The binder covered a mostly helical surface of an acyl carrier protein from Actinomycetes, where a phenylalanine and several aliphatic side chains lay among many glutamates. None of these binders was made or tested, and all structures and binding effects were predicted.

Target sequence: MNSSQAVPTATTPEAAFEEAVFEEVGGMLHAVLGEYGGVVDAGITMDTRFHDDLDLESIDLVTLGGHLQARYGELVNFAEYLAGLGLEEIIDLTVGQLVEHITGCLRAAEER

Starting antibody Fv: VH: QITLKESGPTLVKPTQTLTLTCTFSGFSLNALMIVDSWIRQPPGKALEWLASIYLEVKVYYNPSLKSRLTVTKDTSKNQVVLTMTNMDPVDTATYYCARLKKFAIKYWGQGTLVTVSS VL: DIQMTQSPSSLSTSVGDRVTITCRASQDIDDDLAWYQQKPGKAPKLLIYDGDSLESGVASRFSGSGSGTDFTFTISSLQPEDVATYFCQQNYDAPLTFGQGTKLEIK

Modelled complex:
């Protein structure tokens, strides 16, 4: 079902910030996919899986990590994040999980 | 220390487009949840939120004014720009730019009074 | 839209008195409420965030309490420099909205 069944809900500042992170990560993913000449499918969502949906492999995730570090600095260490996951978790990793991790890192740094 | 300064015209005629620029300066490099906002206050009245830009890409607008507002950000110049079309005398207000911390409005510009009259 | 209603609209009291200002939200906003002080001709100054958290560098005589729909701002002992207008603001949901303000004066 691809109808507009979702009713717009109130936009909390937390949700708005997460959506901004999602849009930035999406731009980085388009750069990674275009860099390797890959075909970019229809829109990326929070449920999009890096491996199964985008055909990204370990080297592509390393490249993505470089973009993340350039944009968010030392507070987002994608290699450390991946190292904390099991193999099945990495294979099943979604854009949404990465976005939530980045958002959490940025919020934790602000509390300091 | 972050400082913010609004710049632009202080007198605008009805129907004209207002463009205001907010310039950020100081040690803001460790502000990681970057949300910048435009807020106005008509003389003697409550503050009214106009728009917020989250990070560099996502802009949310006050629905009552959305058709008239555009916010853009130039990170290389540390500037956030507000454009508001079809100005009317009721839009006379002090316009503030702001930066949020923990989603509260921590850093405010000094404000600029924009008067809309013939 | 979430409406914020402040009470009272103005208040005149004496130095040393306890001051209480209330703010009511038209719906549950959890603790996503801030209090600001604004002096004439100046930008607002953040005093309290998240309902009860004192902003860094703000005097301890200022405090906030409440959650949900009813919030209270208190000055424990009014000082001459506290003459200002005080605003609440919800940051729970867009559009972000402000109370109409409470003008505080000294008798």
């Amino acid at each position: 079902m691809n109808s507009s069944q979702a009713v717009p809900t109130a936009t909390t500042p937390e949700a708005a910030f997460e959506e901004a992170v999602f849009e930035e990560v999406g731009g980085m993913l388009h750069a990674v996919l275009g860099e390797y000449g890959g075909v970019v499918d229809a829109g990326i969502t929070m449920d999009t899986r890096f491996h199964d949906d985008l055909d990204l492999e370990s080297i592509d995730l390393v490249t993505l990590g470089g973009h993340l570090q350039a944009r968010y600095g030392e507070l987002v260490n994608f290699a450390e994040y991946l190292a904390g996951l099991g193999l099945e978790e990495i294979i099943d990793l979604t854009v949404g999980q990465l976005v939530e991790h980045i958002t959490g890192c940025l919020r934790a740094a602000e509390e300091r | 220390q972050i400082t913010l300064k609004e710049s632009g015209p202080t007198l605008v005629k009805p129907t004209q487009t207002l463009t205001l620029t907010c310039t950020f300066s100081g040690f803001s490099l460790n502000a990681l949840m970057i949300v910048d906002s435009w807020i106005r206050q008509p003389p003697g009245k409550a503050l009214e939120w106009l728009a917020s830009i989250y990070l560099e890409v996502k802009v949310y607008y006050n629905p009552s004014l959305k058709s008239r507002l555009t916010v853009t950000k130039d990170t290389s110049k540390n500037q956030v720009v507000l454009t508001m079309t079809n100005m009317d005398p009721v839009d006379t207000a002090t316009y503030y730019c702001a930066r949020l911390k923990k989603f509260a409005i921590k850093y405010w510009g000094q404000g600029t009074l924009v008067t809309v009259s013939s | 839209d979430i409406q914020m209603t402040q009470s009272p609209s103005s208040l005149s009291t004496s130095v040393g008195d306890r001051v209480t200002i209330t703010c009511r939200a038209s719906q549950d906003i959890d603790d996503d409420l801030a209090w600001y002080q604004q002096k004439p001709g100046k930008a607002p100054k953040l005093l309290i965030y998240d309902g009860d958290s004192l902003e860094s560098g703000v005097a301890s005589r200022f405090s906030g309490s409440g959650s949900g729909t009813d919030f209270t701002f208190t000055i424990s002992s009014l000082q001459p420099e506290d003459v200002a207008t005080y605003f609440c603001q919800q940051n729970y949901d867009a559009p972000l909205t402000f109370g109409q303000g409470t003008k505080l004066e000294i008798k």

H: and L: mark the binder's heavy and light chains, each numbered sequentially, and unprefixed residues belong to the target. At the start, CDR-H2 lay along the helix from Ala16 to Glu24, CDR-H1 and CDR-H3 reached Phe17 and Glu110, and CDR-L3 met the loop around Thr11.

The first step, H:Leu29Pro with H:Met33His in CDR-H1, was predicted to bind far better than the start. Neither leucine nor proline at H:29 made a steady target contact. H:Met33 had rested against Phe17, Arg107 and Glu110, whereas the histidine found no lasting partner, and H:Ile34 came onto Phe17. The loop may have settled into a better shape, but the contacts did not explain so large a gain. Both replacements were carried forward.

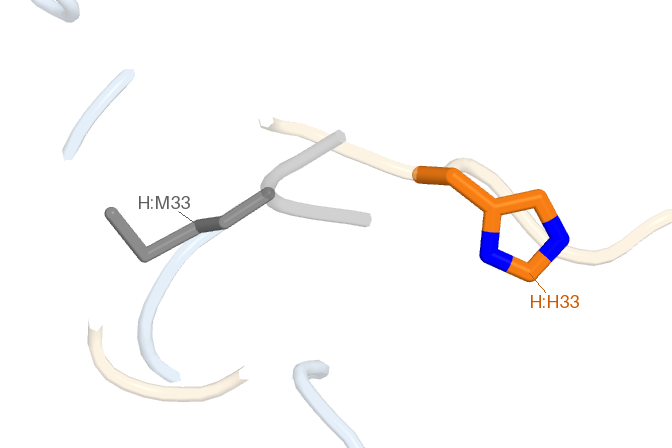
H:Met33His, with the old binder laid onto the new pose, the old side chain gray and the new one orange; target residues, blue in close-ups, were too distant to draw. Throughout, dashed lines are the polar contacts of just the one model drawn; some don't hold up in repeat predictions, and the text doesn't count them.

The binder bearing H:Ile34Thr was predicted to engage the target more tightly than the best design so far. The isoleucine had touched Phe17 and Glu110, while the smaller, polar threonine held neither. H:Leu32 traded Leu75 and Leu106 for a backbone hydrogen bond to Arg71, and H:His33 settled against Leu106 and Glu110, so the benefit probably came through these neighbours. The threonine was kept.

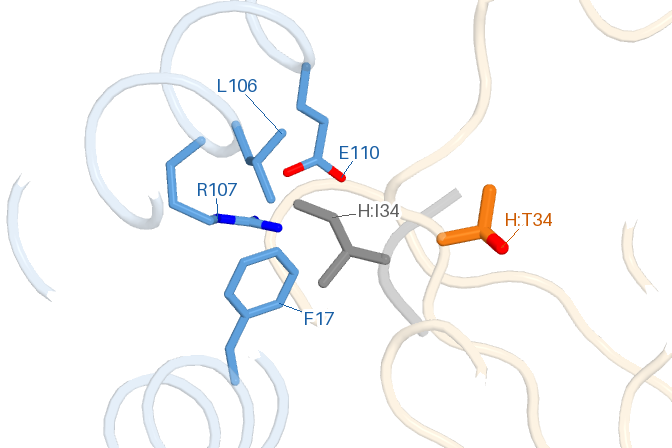
H:Ile34Thr, shown with target Phe17, Leu106, Arg107 and Glu110.

For H:Lys58Val with L:Leu96Pro, the computed verdict was neutral. In CDR-H2, valine gave up the lysine's salt bridges to Glu19 and Glu23 but lay against both residues and Ala20. L:96 had no steady target contact in either form. Elsewhere, a salt bridge formed between H:Lys102 and Glu111 while one between H:Glu56 and Arg71 disappeared, so gains and losses may have cancelled. Neither replacement was kept.

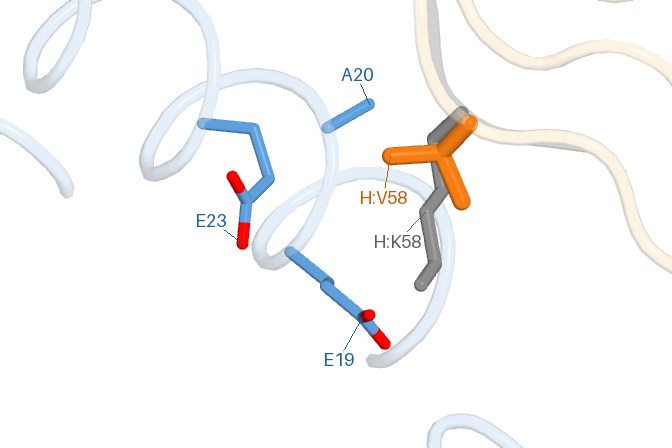
H:Lys58Val, shown with target Glu19, Ala20 and Glu23.

The prediction marked H:Tyr54Leu with H:Lys58Ser as strongly affinity-reducing. The tyrosine, in CDR-H2, had covered Pro13, Ala16 and Phe17, and the lysine had paired with Glu19 and Glu23. The variant could not be placed reliably on the target, so its contacts were unknown. Losing both a broad ring and a positive charge was a plausible cause, and the pair was dropped.

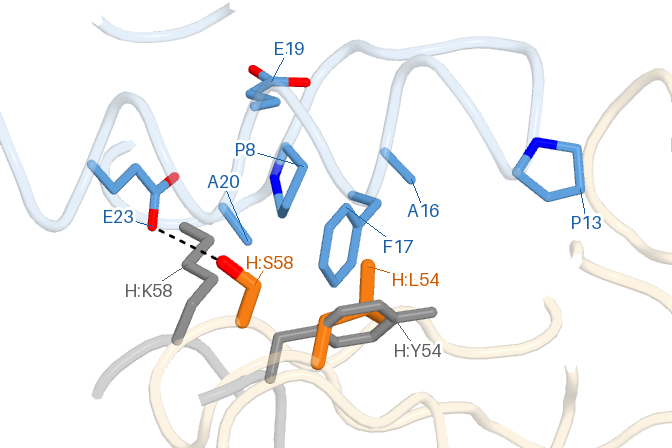
H:Tyr54Leu and H:Lys58Ser, with target residues including Pro13, Ala16, Phe17, Glu19 and Glu23.

Against the best design so far, H:Tyr54Phe with H:Lys58Asn came out far worse in predicted binding. Again no dependable bound arrangement emerged. Phenylalanine preserved the ring, so the missing hydroxyl, the asparagine or both could have been responsible. Neither was retained.

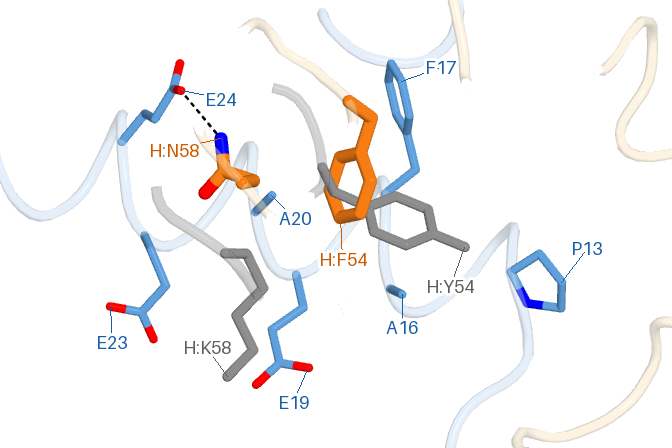
H:Tyr54Phe and H:Lys58Asn, with target residues including Pro13, Phe17, Glu19 and Glu23.

With H:His33Tyr and H:Phe103Trp, the binder was expected to hold the target far less tightly. The tyrosine added Phe17 and a hydrogen bond with Arg107 to the histidine's contacts. In CDR-H3, tryptophan kept Pro13, Glu14 and Phe17, hydrogen-bonded to Glu14 and left Arg107. However, H:Leu32 lost its bond to Arg71, H:Val35 left Phe17 and H:Tyr54 left Pro13. The larger rings may have displaced their neighbours, and both were set aside.

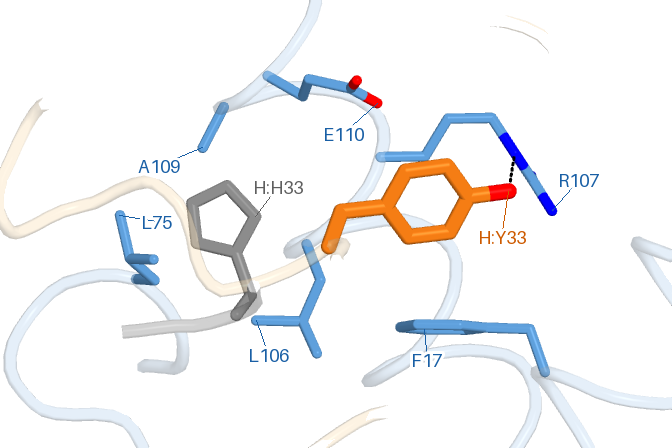
H:His33Tyr, with target residues including Phe17, Leu106, Arg107 and Glu110.

The verdict on H:His33Arg with H:Lys58Val was a large predicted loss. Arginine reached Phe17 and formed a salt bridge with Glu110, but it also brought its positive charge close to Arg107, and the H:Leu32 bond to Arg71 vanished. Valine stayed on Glu19 and Ala20 without the lysine's salt bridges. Since valine had been tolerated in another pairing, arginine was the likelier cause. The pair was discarded.

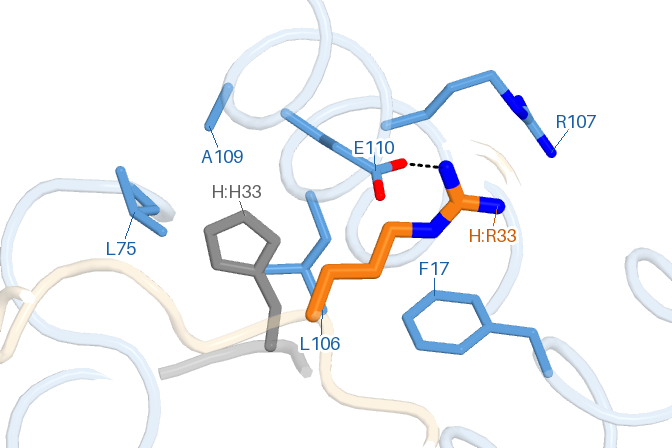
H:His33Arg, with target residues including Phe17, Leu106, Arg107 and Glu110.

H:Tyr60His with H:Leu100Ser was modelled as sharply affinity-reducing. At the end of CDR-H2, histidine kept the tyrosine's contacts with Thr11 and Ala16 but lost the hydrogen bond to Glu19, perhaps for lack of reach. H:100 in CDR-H3 only grazed Glu110 in either form, although serine might have supported that loop less well. The two effects could not be separated, and neither replacement went forward.

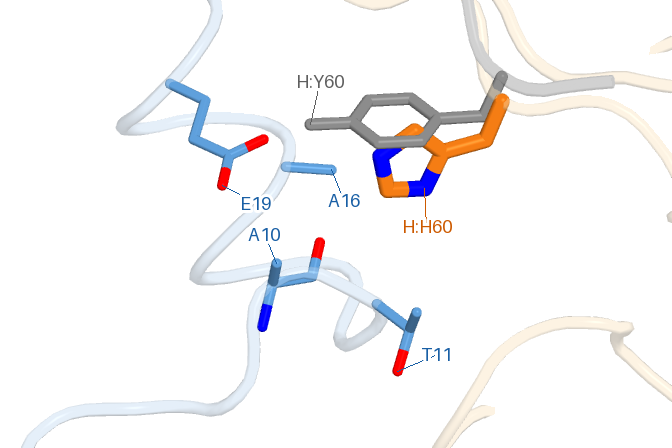
H:Tyr60His, shown with target Ala10, Thr11, Ala16 and Glu19.

Compared with the best design so far, H:His33Leu with H:Lys102Arg gave far worse computed binding. Leucine lay against Tyr72 instead of Leu106 and Glu110. Arginine preserved the CDR-H3 backbone hydrogen bond to Glu110 and added contact with Glu111. The backbone bonds from H:Leu32 to Arg71 and from H:Glu56 to Glu24 were both lost, suggesting that the loops sat less well. This pair was also dropped.

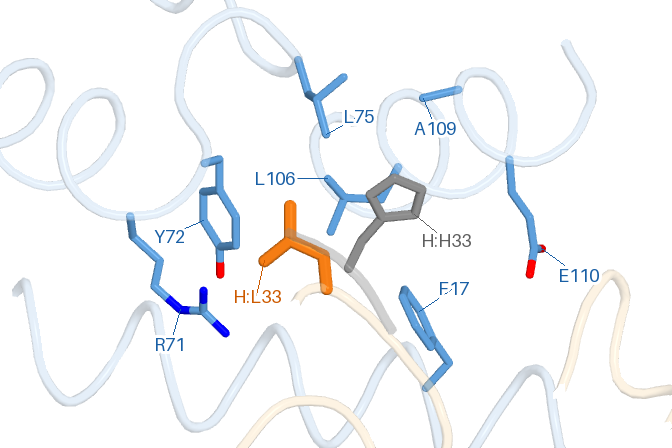
H:His33Leu, with target residues including Arg71, Tyr72, Leu106 and Glu110.

The binder bearing H:Asn30Thr was predicted to engage the target about as tightly as the best design so far. Both small polar side chains merely brushed Leu75 from CDR-H1, consistent with a peripheral position. The asparagine stayed.

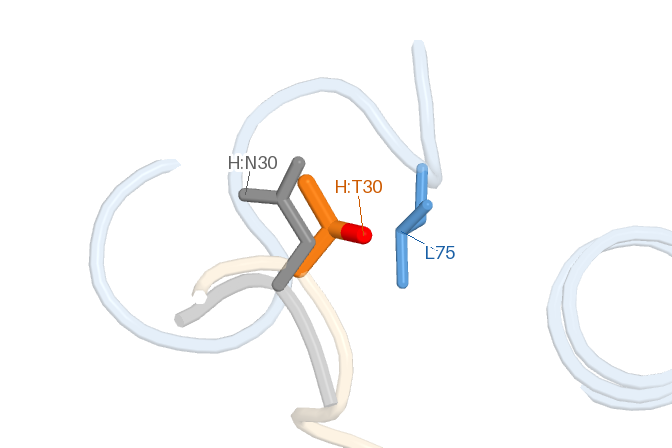
H:Asn30Thr, shown with target Leu75.

For L:Pro95Ser, the modelled verdict was neutral. Neither residue at this CDR-L3 position touched the target steadily, and a new contact between H:Val57 and Glu24 brought no evident benefit. The best design so far was unchanged.

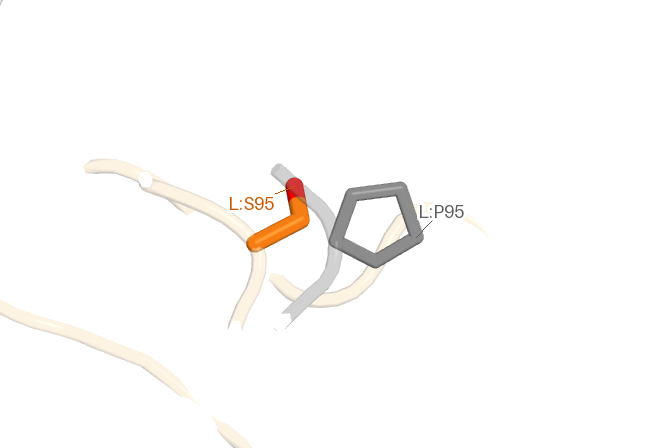
L:Pro95Ser, with no target residue near enough to draw.

On its own, H:Tyr54Gln was predicted to be strongly affinity-reducing. A flexible polar side chain replaced the ring that had covered Pro13, Ala16 and Phe17, and no trustworthy placement on the target remained. This step isolated the position and suggested that the tyrosine anchored CDR-H2 on the nonpolar patch. Glutamine was rejected.

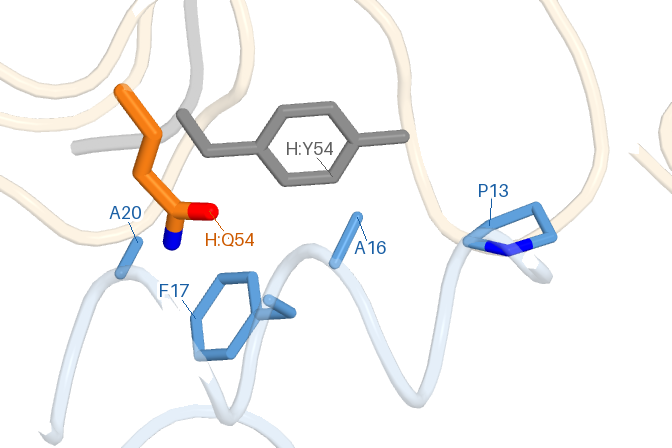
H:Tyr54Gln, with the variant laid onto the earlier design's pose beside target Pro13, Ala16, Phe17 and Ala20.

Set against the best design so far, H:Lys58Val with L:Pro95Ser was better in predicted binding. Valine exchanged the salt bridges for close contact along Glu19, Ala20 and Glu23, and neighbouring H:Val57 gained Ala20 and Glu24. The serine still had no steady partner, and some contacts lapsed, including that of H:His33 with Glu110. Since serine alone had been neutral, valine appeared to help in this combination, perhaps by seating CDR-H2 more snugly, though it was never tried alone. Both replacements were carried forward.

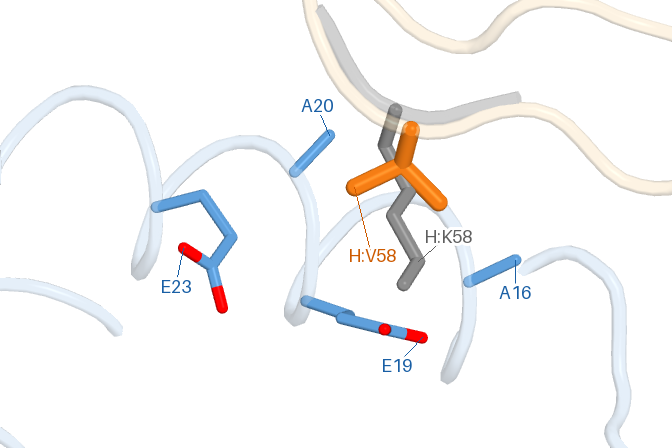
H:Lys58Val, shown with target Ala16, Glu19, Ala20 and Glu23.

Carrying H:Tyr54Val and H:Leu100Tyr, the binder was expected to engage far less tightly than the best design so far. Its position on the target was too uncertain to assign contacts. Valine was probably too short to span Pro13, Ala16 and Phe17, but added bulk at H:100, where leucine had only skimmed Glu110, might also have mattered. Neither was kept.

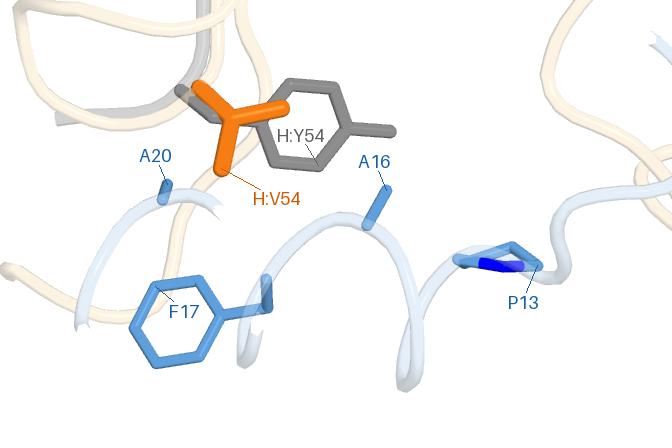
H:Tyr54Val, shown with target Pro13, Ala16, Phe17 and Ala20.

The computed verdict on H:Tyr60Val with H:Phe103Leu was a loss. Valine lacked the hydrogen bond to Glu19 and scarcely reached Ala16. Leucine retained Pro13 and Glu14 but gave up Phe17 and Arg107. Either smaller side chain could have weakened the fit, and both aromatic residues stayed.

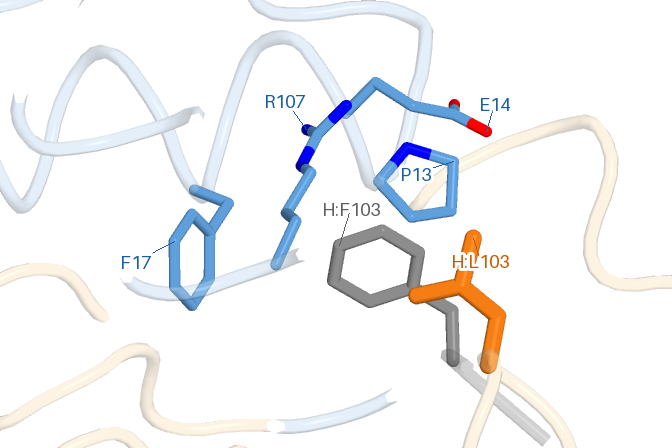
H:Phe103Leu, shown with target Pro13, Glu14, Phe17 and Arg107.

The best design overall carried H:Leu29Pro, H:Met33His, H:Ile34Thr, H:Lys58Val and L:Pro95Ser. It was predicted to bind far better than the start, and its interface was modelled with confidence.

Final sequence: VH: QITLKESGPTLVKPTQTLTLTCTFSGFSPNALHTVDSWIRQPPGKALEWLASIYLEVVVYYNPSLKSRLTVTKDTSKNQVVLTMTNMDPVDTATYYCARLKKFAIKYWGQGTLVTVSS VL: DIQMTQSPSSLSTSVGDRVTITCRASQDIDDDLAWYQQKPGKAPKLLIYDGDSLESGVASRFSGSGSGTDFTFTISSLQPEDVATYFCQQNYDASLTFGQGTKLEIK

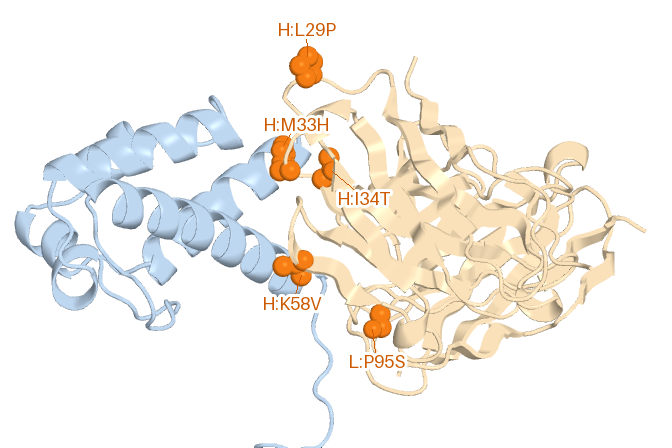
The whole final complex, with the target pale blue, the binder pale orange and the side chains that differed from the start as orange spheres.

The predictions favoured a binder that covered the nonpolar patch around Pro13, Ala16 and Phe17 with aromatic side chains. The evidence was firmest for tyrosine at H:54, while support for phenylalanine at H:103, and for tyrosine at H:60 bonding to Glu19, came only from paired replacements. Aliphatic H:Leu55, H:Val57 and H:Val58 continued the contact along the helix around Ala20. Despite the acidic surroundings, H:58 did not need a positive charge, although H:Lys101 and H:Lys102 remained beside Glu110 and Glu111.

In CDR-H1, the predictions favoured proline at H:29 together with histidine at H:33, and a small polar threonine at H:34. Backbone hydrogen bonds completed the interface, joining H:Leu32 to Arg71, H:Glu56 to Glu24, H:Lys102 to Glu110 and L:Ala94 to Thr11. The changes to avoid were replacing H:Tyr54 and, at least in the pairings tried, shortening H:Tyr60, resizing H:Phe103 or putting tyrosine, arginine or leucine at H:33. Predicted binding fell despite a new hydrogen bond or salt bridge at H:33 when the surrounding loop lost its existing hold on the target.